# Side-chain swaps in a nanobody against an avian beta-glucosidase

A phenylalanine on a strand of beta-glucosidase from Neognathae marked this site, with residues from both CDR1 and CDR2 of the starting nanobody resting against it. All structures and binding effects described here were computed, and none is an experimental finding.

Target sequence: MENYTMEGRTYRYYGQEAPLYPFGYGLSYTTFQYRDLVLSPPALPVCANLSVSVVLENTGQRDGEEVVQLYLRWEQSSVPVPRWQLVAFRRVAVLAGRETKLSFQVVAEQRAIWAQDWHLEPGTFTLFVGGQQPGQQMRVPSEVLSARFTVTGAARPLRGC

Starting nanobody: QVQLVESGGGLVQAGGSLRLSCAASGRTSIILQVGWFRQAPGKEREFVAAIIFLGDSTYYADSVKGRFTISRDNAKNTVYLQMNSLKPEDTAVYYCAAQAPVRPDVSNPNEYPYWGQGTQVTVSS

Predicted complex (target, then binder):
Amino acid sequence: MENYTMEGRTYRYYGQEAPLYPFGYGLSYTTFQYRDLVLSPPALPVCANLSVSVVLENTGQRDGEEVVQLYLRWEQSSVPVPRWQLVAFRRVAVLAGRETKLSFQVVAEQRAIWAQDWHLEPGTFTLFVGGQQPGQQMRVPSEVLSARFTVTGAARPLRGC
Amino acid sequence: QVQLVESGGGLVQAGGSLRLSCAASGRTSIILQVGWFRQAPGKEREFVAAIIFLGDSTYYADSVKGRFTISRDNAKNTVYLQMNSLKPEDTAVYYCAAQAPVRPDVSNPNEYPYWGQGTQVTVSS
């Protein structure tokens, strides 16, 4: 159980880590743009959820689907954590030239870290939204928007939420 | 809050098959990865298989590769473990575990915050 170490060598915390989706996954016959990323509230207690809204526009000439992906980065953590963690995704169809507003919840449980137990910590986080993992090299680059939010209060066990 | 319930365990003769189910309830929309682990008496819990929901990527321990298949039915919030060509050494309590954010080490039980109660699989000679 505790024999599998959580030390930094077990996780990739630098930009050399392989993406969850390999280069070229989700090939698109159209292009997409993200805008108007809003996090609400921008500061929240450790057990609270974050509301996320973003606009996805099909900027190309063909109807298409985008796999919208949300990634979380801890800007500080008491233990080593992976550089990027996927926290939500959704396949969204958008007609050529049209746009849609998307809403997601990033729940407190998705910020939990392991250090002898699962717990939540205060601190600063960055949320990324886009059609690819942040920093993933793509032949046709897609936008990845980001915004920060803060989590306030004392650290506490996940089960106490 | 997420609850996981395993089912499908039982007694089977060597060479036989079983299909385990891991049904999720509660806030299931946050589950992005499910792993199966097993624990035989006197042994540590060991990784069996995992599926990452984005792209349905699957991973297997060497001891089960080619014999076990992990899959999911998103509509039913259920992950399955199809176990074929069962051997006496597959005898164990099998647990499903769920992870909210996807973590790079699918085989580390400490990276899974949610666990089922386990289901017994017994393979007789």

Numbering runs sequentially along each chain, without an antibody scheme. The phenylalanine, target F89, shared its strand with Q85, L86 and V87, while the binder's CDR3 reached helical E109 and Q110 and the loop residue W118.

## 1. L32Y and L54Y

Binder L32 (CDR1) lay against target L86, V87 and F89, and L54 (CDR2) against Q69, L86 and F89. With both swapped to tyrosine, the model indicated greatly impaired binding, and the starting design was kept. No reliable pose emerged. The larger, more polar rings may have crowded this mostly hydrophobic patch, though either could have been responsible.

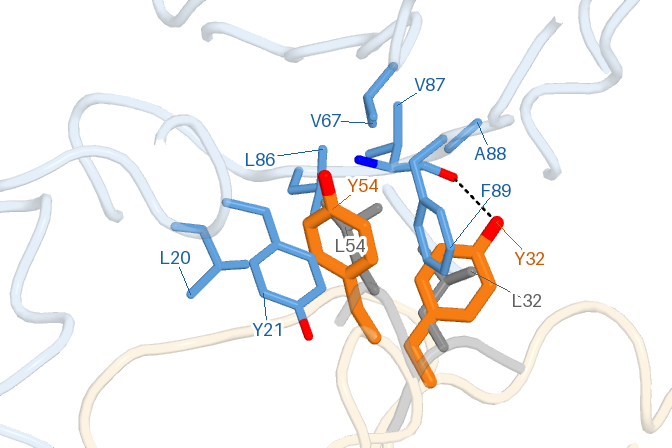
Swaps L32Y and L54Y near target L86, V87 and F89, with old side chains gray, new ones orange and target residues blue. Each close-up shows one of several predicted models, with close polar atoms joined by dashes; only those that persist from model to model count as bonds in the text.

## 2. A100P and N110G

In CDR3, A100 touched target Q110, and N110 touched target W114. The predicted effect of the swaps was stronger binding, and both were carried forward. In a shifted pose, P100 met target E109 and Q110 and made a backbone hydrogen bond to Q110, while G110 only grazed the target. Proline may have stiffened the loop and glycine eased a turn, but their effects were not separated.

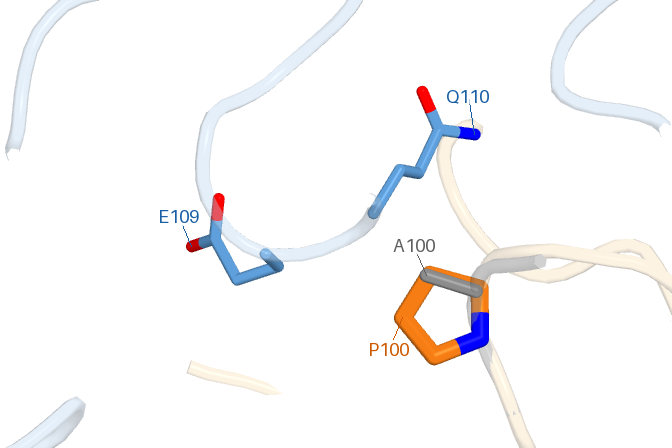
Swap A100P beside target E109 and Q110.

## 3. Y59I and V102R

Binder Y59 (CDR2) brushed target Y14 and L20. V102 (CDR3) packed against L20 and L86 and shared a backbone hydrogen bond with L86. Under these swaps, predicted affinity went down, and neither was kept. I59 reached target Y11, while R102 traded valine's contacts for packing and a backbone bond at Q85. A long, charged side chain probably suited the leucine surface poorly.

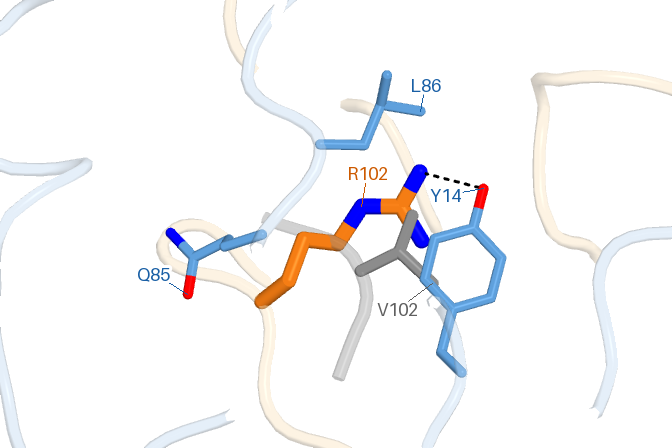
Swap V102R near target Q85 and L86, with the old binder laid onto the new pose.

## 4. D105Y

Binder D105 (CDR3) rested on target Y11. The modelled grip of the tyrosine variant loosened, and the swap was dropped. Y105 met target Y13 instead, while binder P100 lost its bond to Q110 and V102 left L20. Accommodating the ring may have displaced the loop.

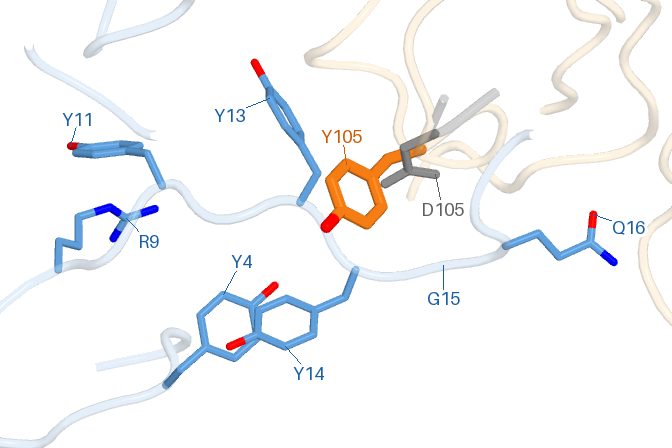
Swap D105Y near target Y11 and Y13.

## 5. L54F and E111M

Binder L54 now touched target Y21, Q69, L86 and F89, and E111 (CDR3) hydrogen-bonded to target Y4. Once both swaps were made, the binder was expected to grip more loosely than the best design so far, which stood. F54 added target V67, and M111 moved to W118. The lost Y4 bond or the ring's bulk may have outweighed this new packing.

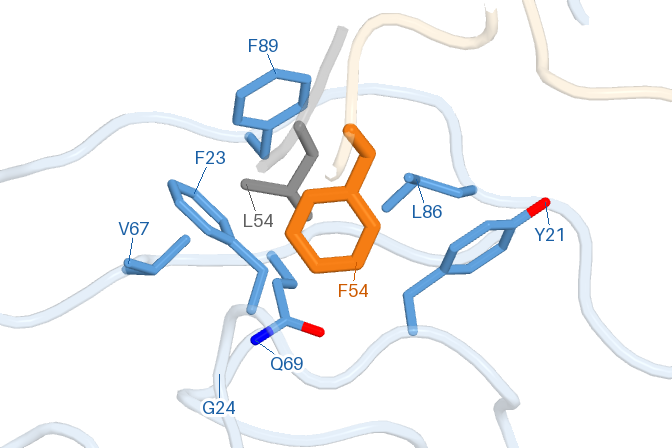
Swap L54F among target Y21, V67, Q69, L86 and F89.

## 6. V106I and P113T

In CDR3, V106 had no stable target contact, and P113 lay on target W118. The model gave impaired binding for the pair, which was discarded. I106 reached target Y13, but T113 only skimmed W118 and L158. A small polar side chain may have covered these hydrophobic residues poorly.

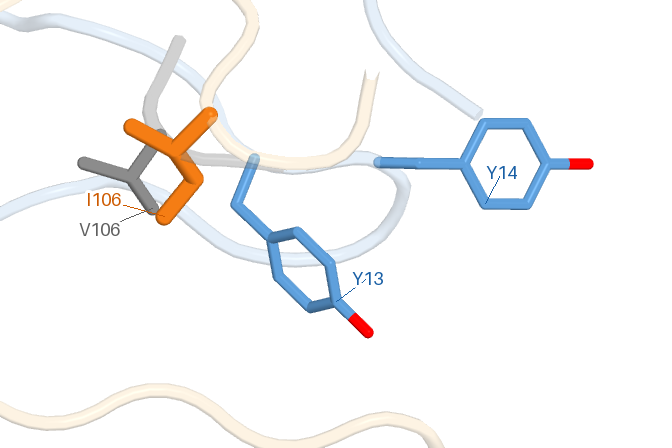
Swap V106I near target Y13 and Y14.

## 7. D105Q and P113I

Binder D105 sat against target Y11, and P113 against W118. Predicted binding became neither stronger nor weaker, so the best design so far was retained. Q105 moved to target Y13, and I113 covered both W118 and L158. Binder P100 lost its bond to Q110, so gains and losses may have cancelled.

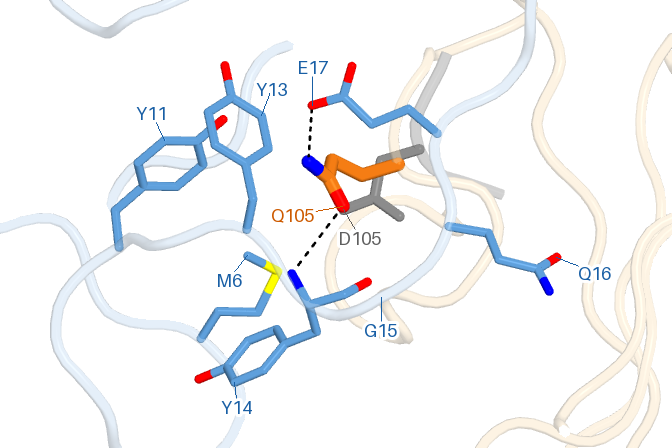
Swap D105Q near target Y11 and Y13.

## 8. P113M

Binder P113, the proline against target W118, was swapped alone. Under P113M, computed affinity went up, and the variant became the best design so far. M113 spanned target E109, W118 and L158, and its long, flexible side chain probably filled this space better. Binder Y114 also gained a hydrogen bond to E109, although that bond had appeared in rejected variants too. The gain came despite P100 losing its bond to Q110.

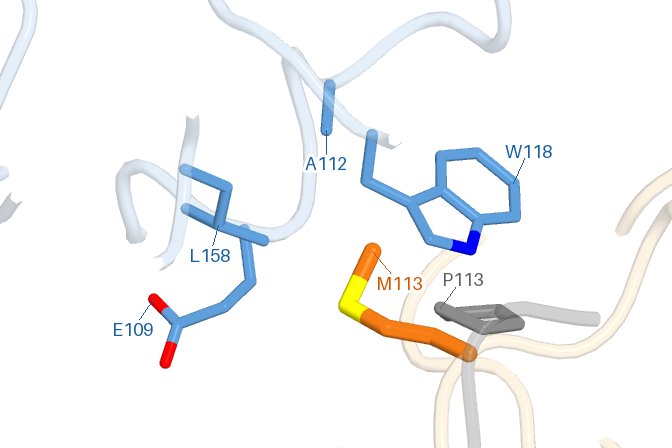
Swap P113M among target E109, A112, W118 and L158.

## 9. Y112E

Binder Y112 (CDR3) made only glancing contact with target W118. The predicted grip of the glutamate variant loosened sharply, and it was rejected. No dependable pose was found, and so light a contact did not explain the loss. The tyrosine may have supported the loop's shape, or the new charge may have been repelled by target D117.

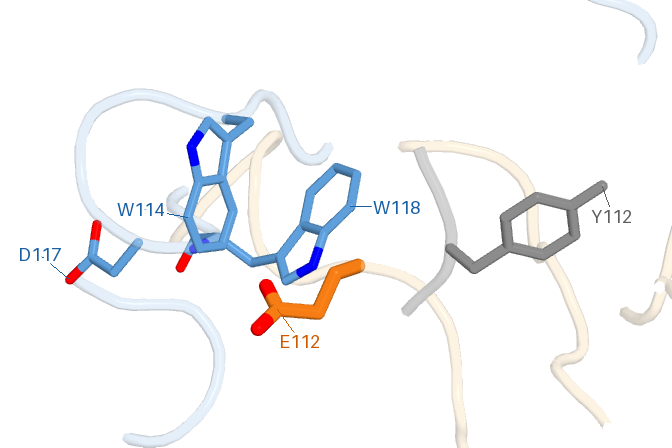
Swap Y112E near target W114, D117 and W118, with the variant laid onto the earlier design's pose.

## 10. L54Y and V102I

Binder L54 contacted target Y21, Y25, Q69, L86 and F89, while V102 packed on and hydrogen-bonded to L86. With both swaps, the binder was expected to hold far more loosely than the best design so far, and neither was kept. I102 preserved valine's contacts. Y54 gained V67 and a hydrogen bond to Q69 but left Y21 and Y25, while binder L32 lost L86 and F53 lost F89. As in variant 1, the tyrosine plausibly crowded the patch.

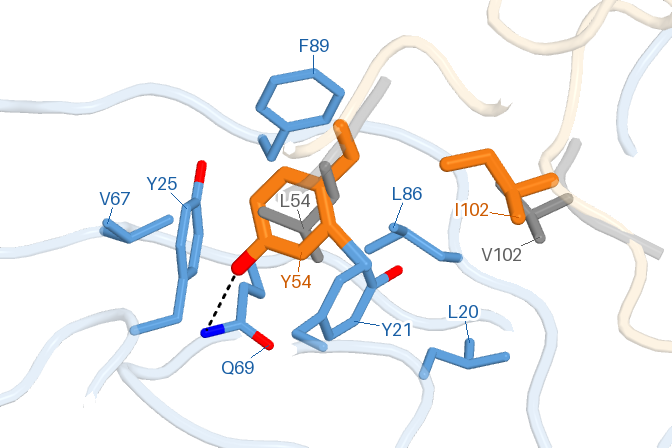
Swaps L54Y and V102I near target Y21, Q69, L86 and F89.

## 11. M113I

Binder M113 bridged target E109, W118 and L158. The model returned impaired binding for isoleucine, so methionine stayed. I113 kept W118 and L158 but no longer reached E109, suggesting that the shorter, branched side chain filled the space less completely.

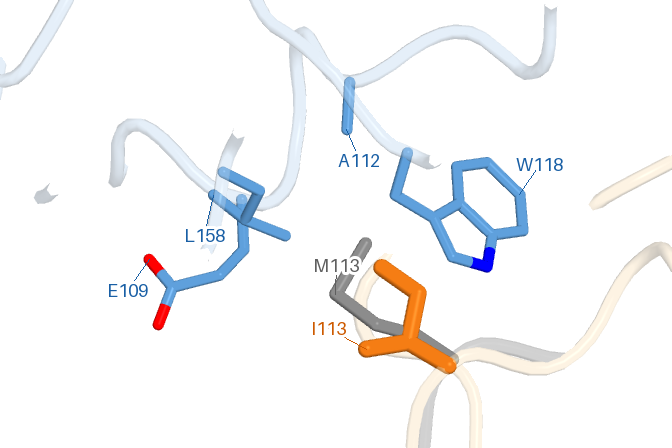
Swap M113I among target E109, W118 and L158.

## 12. I30G and F53R

Binder I30 (CDR1) lay on target V107, and F53 (CDR2) on F89. The computed effect of the swaps was much weaker binding, and both were dropped. G30 left V107 and barely reached Q110, while R53 stayed against F89. Losing a hydrophobic side chain and replacing an aromatic ring with a charge could each have contributed.

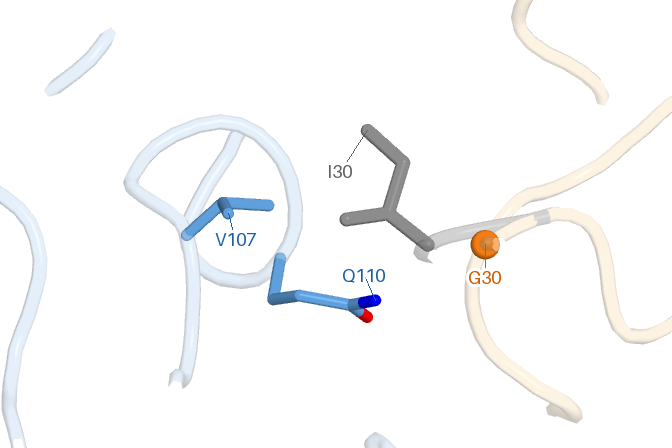
Swap I30G near target V107 and Q110.

## 13. R27Y and I52L

Binder R27 (CDR1) touched target V107, and I52 (CDR2) had no lasting contact. Under these swaps, predicted affinity fell steeply, and the variant was set aside. Y27 still met V107 and L52 reached target Y13, so the contacts offered little explanation. Removing a positive charge near target E109, which R27 had paired with in the starting design, may have mattered.

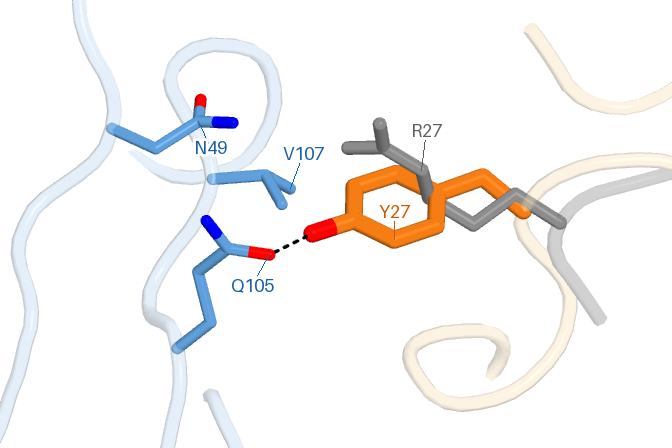
Swap R27Y near target N49, Q105 and V107.

## 14. I52M and R103Q

Binder I52 lacked a steady partner, whereas R103 (CDR3) lay against target P82 and hydrogen-bonded to Q85. The modelled grip neither tightened nor loosened appreciably, and the swaps were not adopted. M52 also found no partner, and Q103 only brushed P82 and Q85. The arginine's contacts may thus have contributed little, unless M52 compensated indirectly.

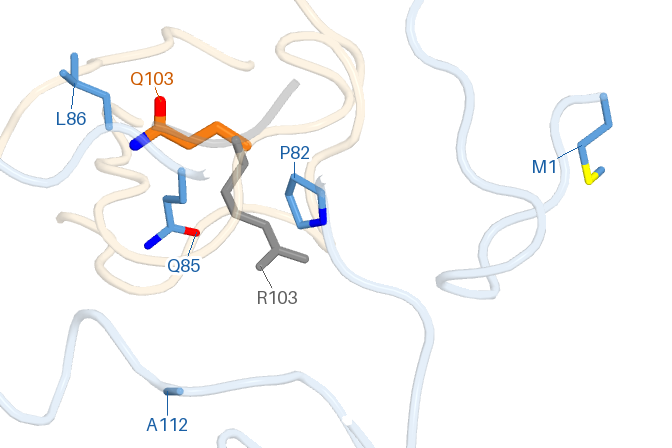
Swap R103Q near target P82 and Q85.

## 15. L54I and P101A

Binder L54 sat among target Y21, Y25, Q69, L86 and F89, and P101 (CDR3) touched Q85 and Q110. Once both swaps were made, the binder was predicted to grip more tightly than the best design so far, and replaced it. I54 exchanged Y25 for V67, A101 kept only Q85, and P100 regained E109 and its bond to Q110. Isoleucine may have fitted the patch better, or alanine may have relaxed the loop.

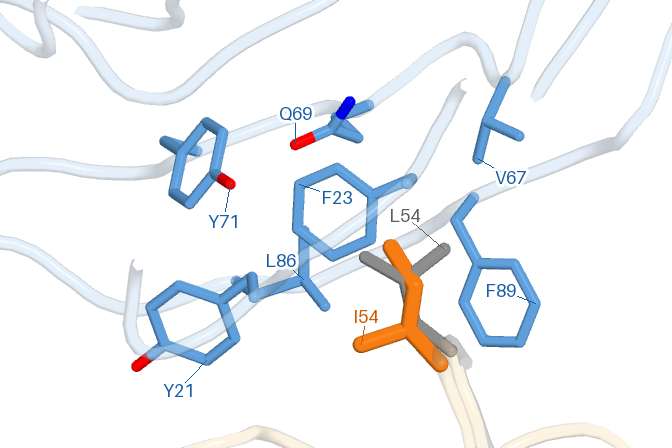
Swap L54I among target Y21, V67, Q69, L86 and F89.

## 16. F53L and M113L

Binder F53 rested on target F89, and M113 on E109, W118 and L158. The model indicated severely impaired binding for the double leucine variant, which was not kept. L113 retained methionine's partners, whereas L53 scarcely reached F89. Lost aromatic packing was therefore the likelier cause, although neither swap was tested alone.

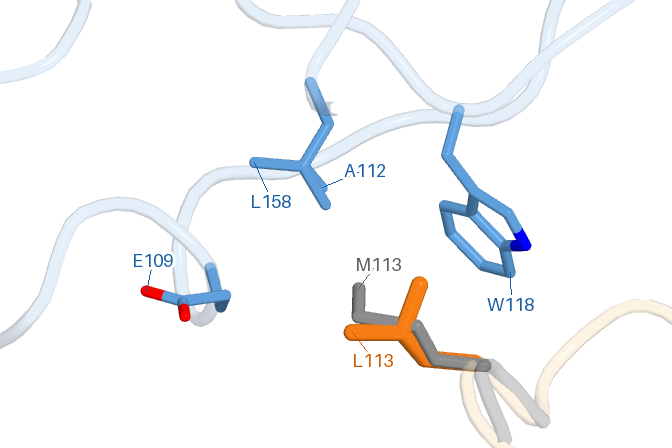
Swap M113L among target E109, W118 and L158.

## The best design and what the site favored

Variant 15 was best overall, carrying L54I, A100P, P101A, N110G and P113M. Its interface was confidently modelled, and its predicted binding was far stronger than that of the starting design.

Final nanobody: QVQLVESGGGLVQAGGSLRLSCAASGRTSIILQVGWFRQAPGKEREFVAAIIFIGDSTYYADSVKGRFTISRDNAKNTVYLQMNSLKPEDTAVYYCAAQPAVRPDVSNPGEYMYWGQGTQVTVSS

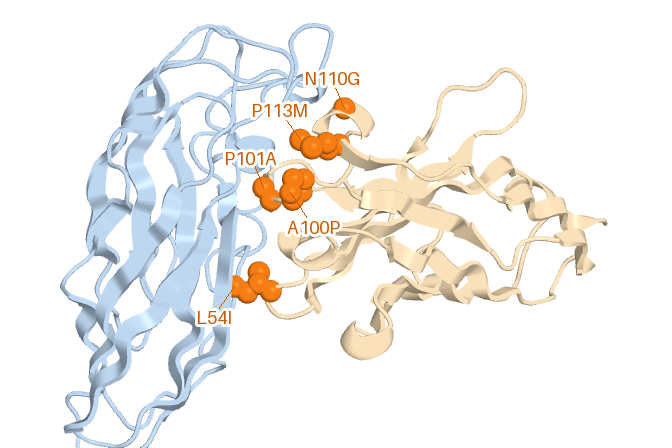
The final complex, with the target pale blue, the binder pale orange and side chains that differ from the start as orange spheres.

The predictions favored hydrophobic cover of the patch around target F89, with leucine at binder position 32, phenylalanine at 53 and a compact aliphatic residue at 54. Nearby, they favored binder I30 on target V107 and R27 in a salt bridge with E109. In CDR3, they favored P100 against target E109 and Q110, A101 beside Q85, and V102 with its backbone bonded to L86. Most of these preferences rested on paired swaps. The clearest isolated one was for a long, flexible methionine at 113, spanning target E109, W118 and L158.

The predictions argued against tyrosine at binder position 105, glutamate at 112 and isoleucine in place of M113. With less certainty, they also disfavored aromatic rings at 54, arginine at 102 and the loss of the ring at 53.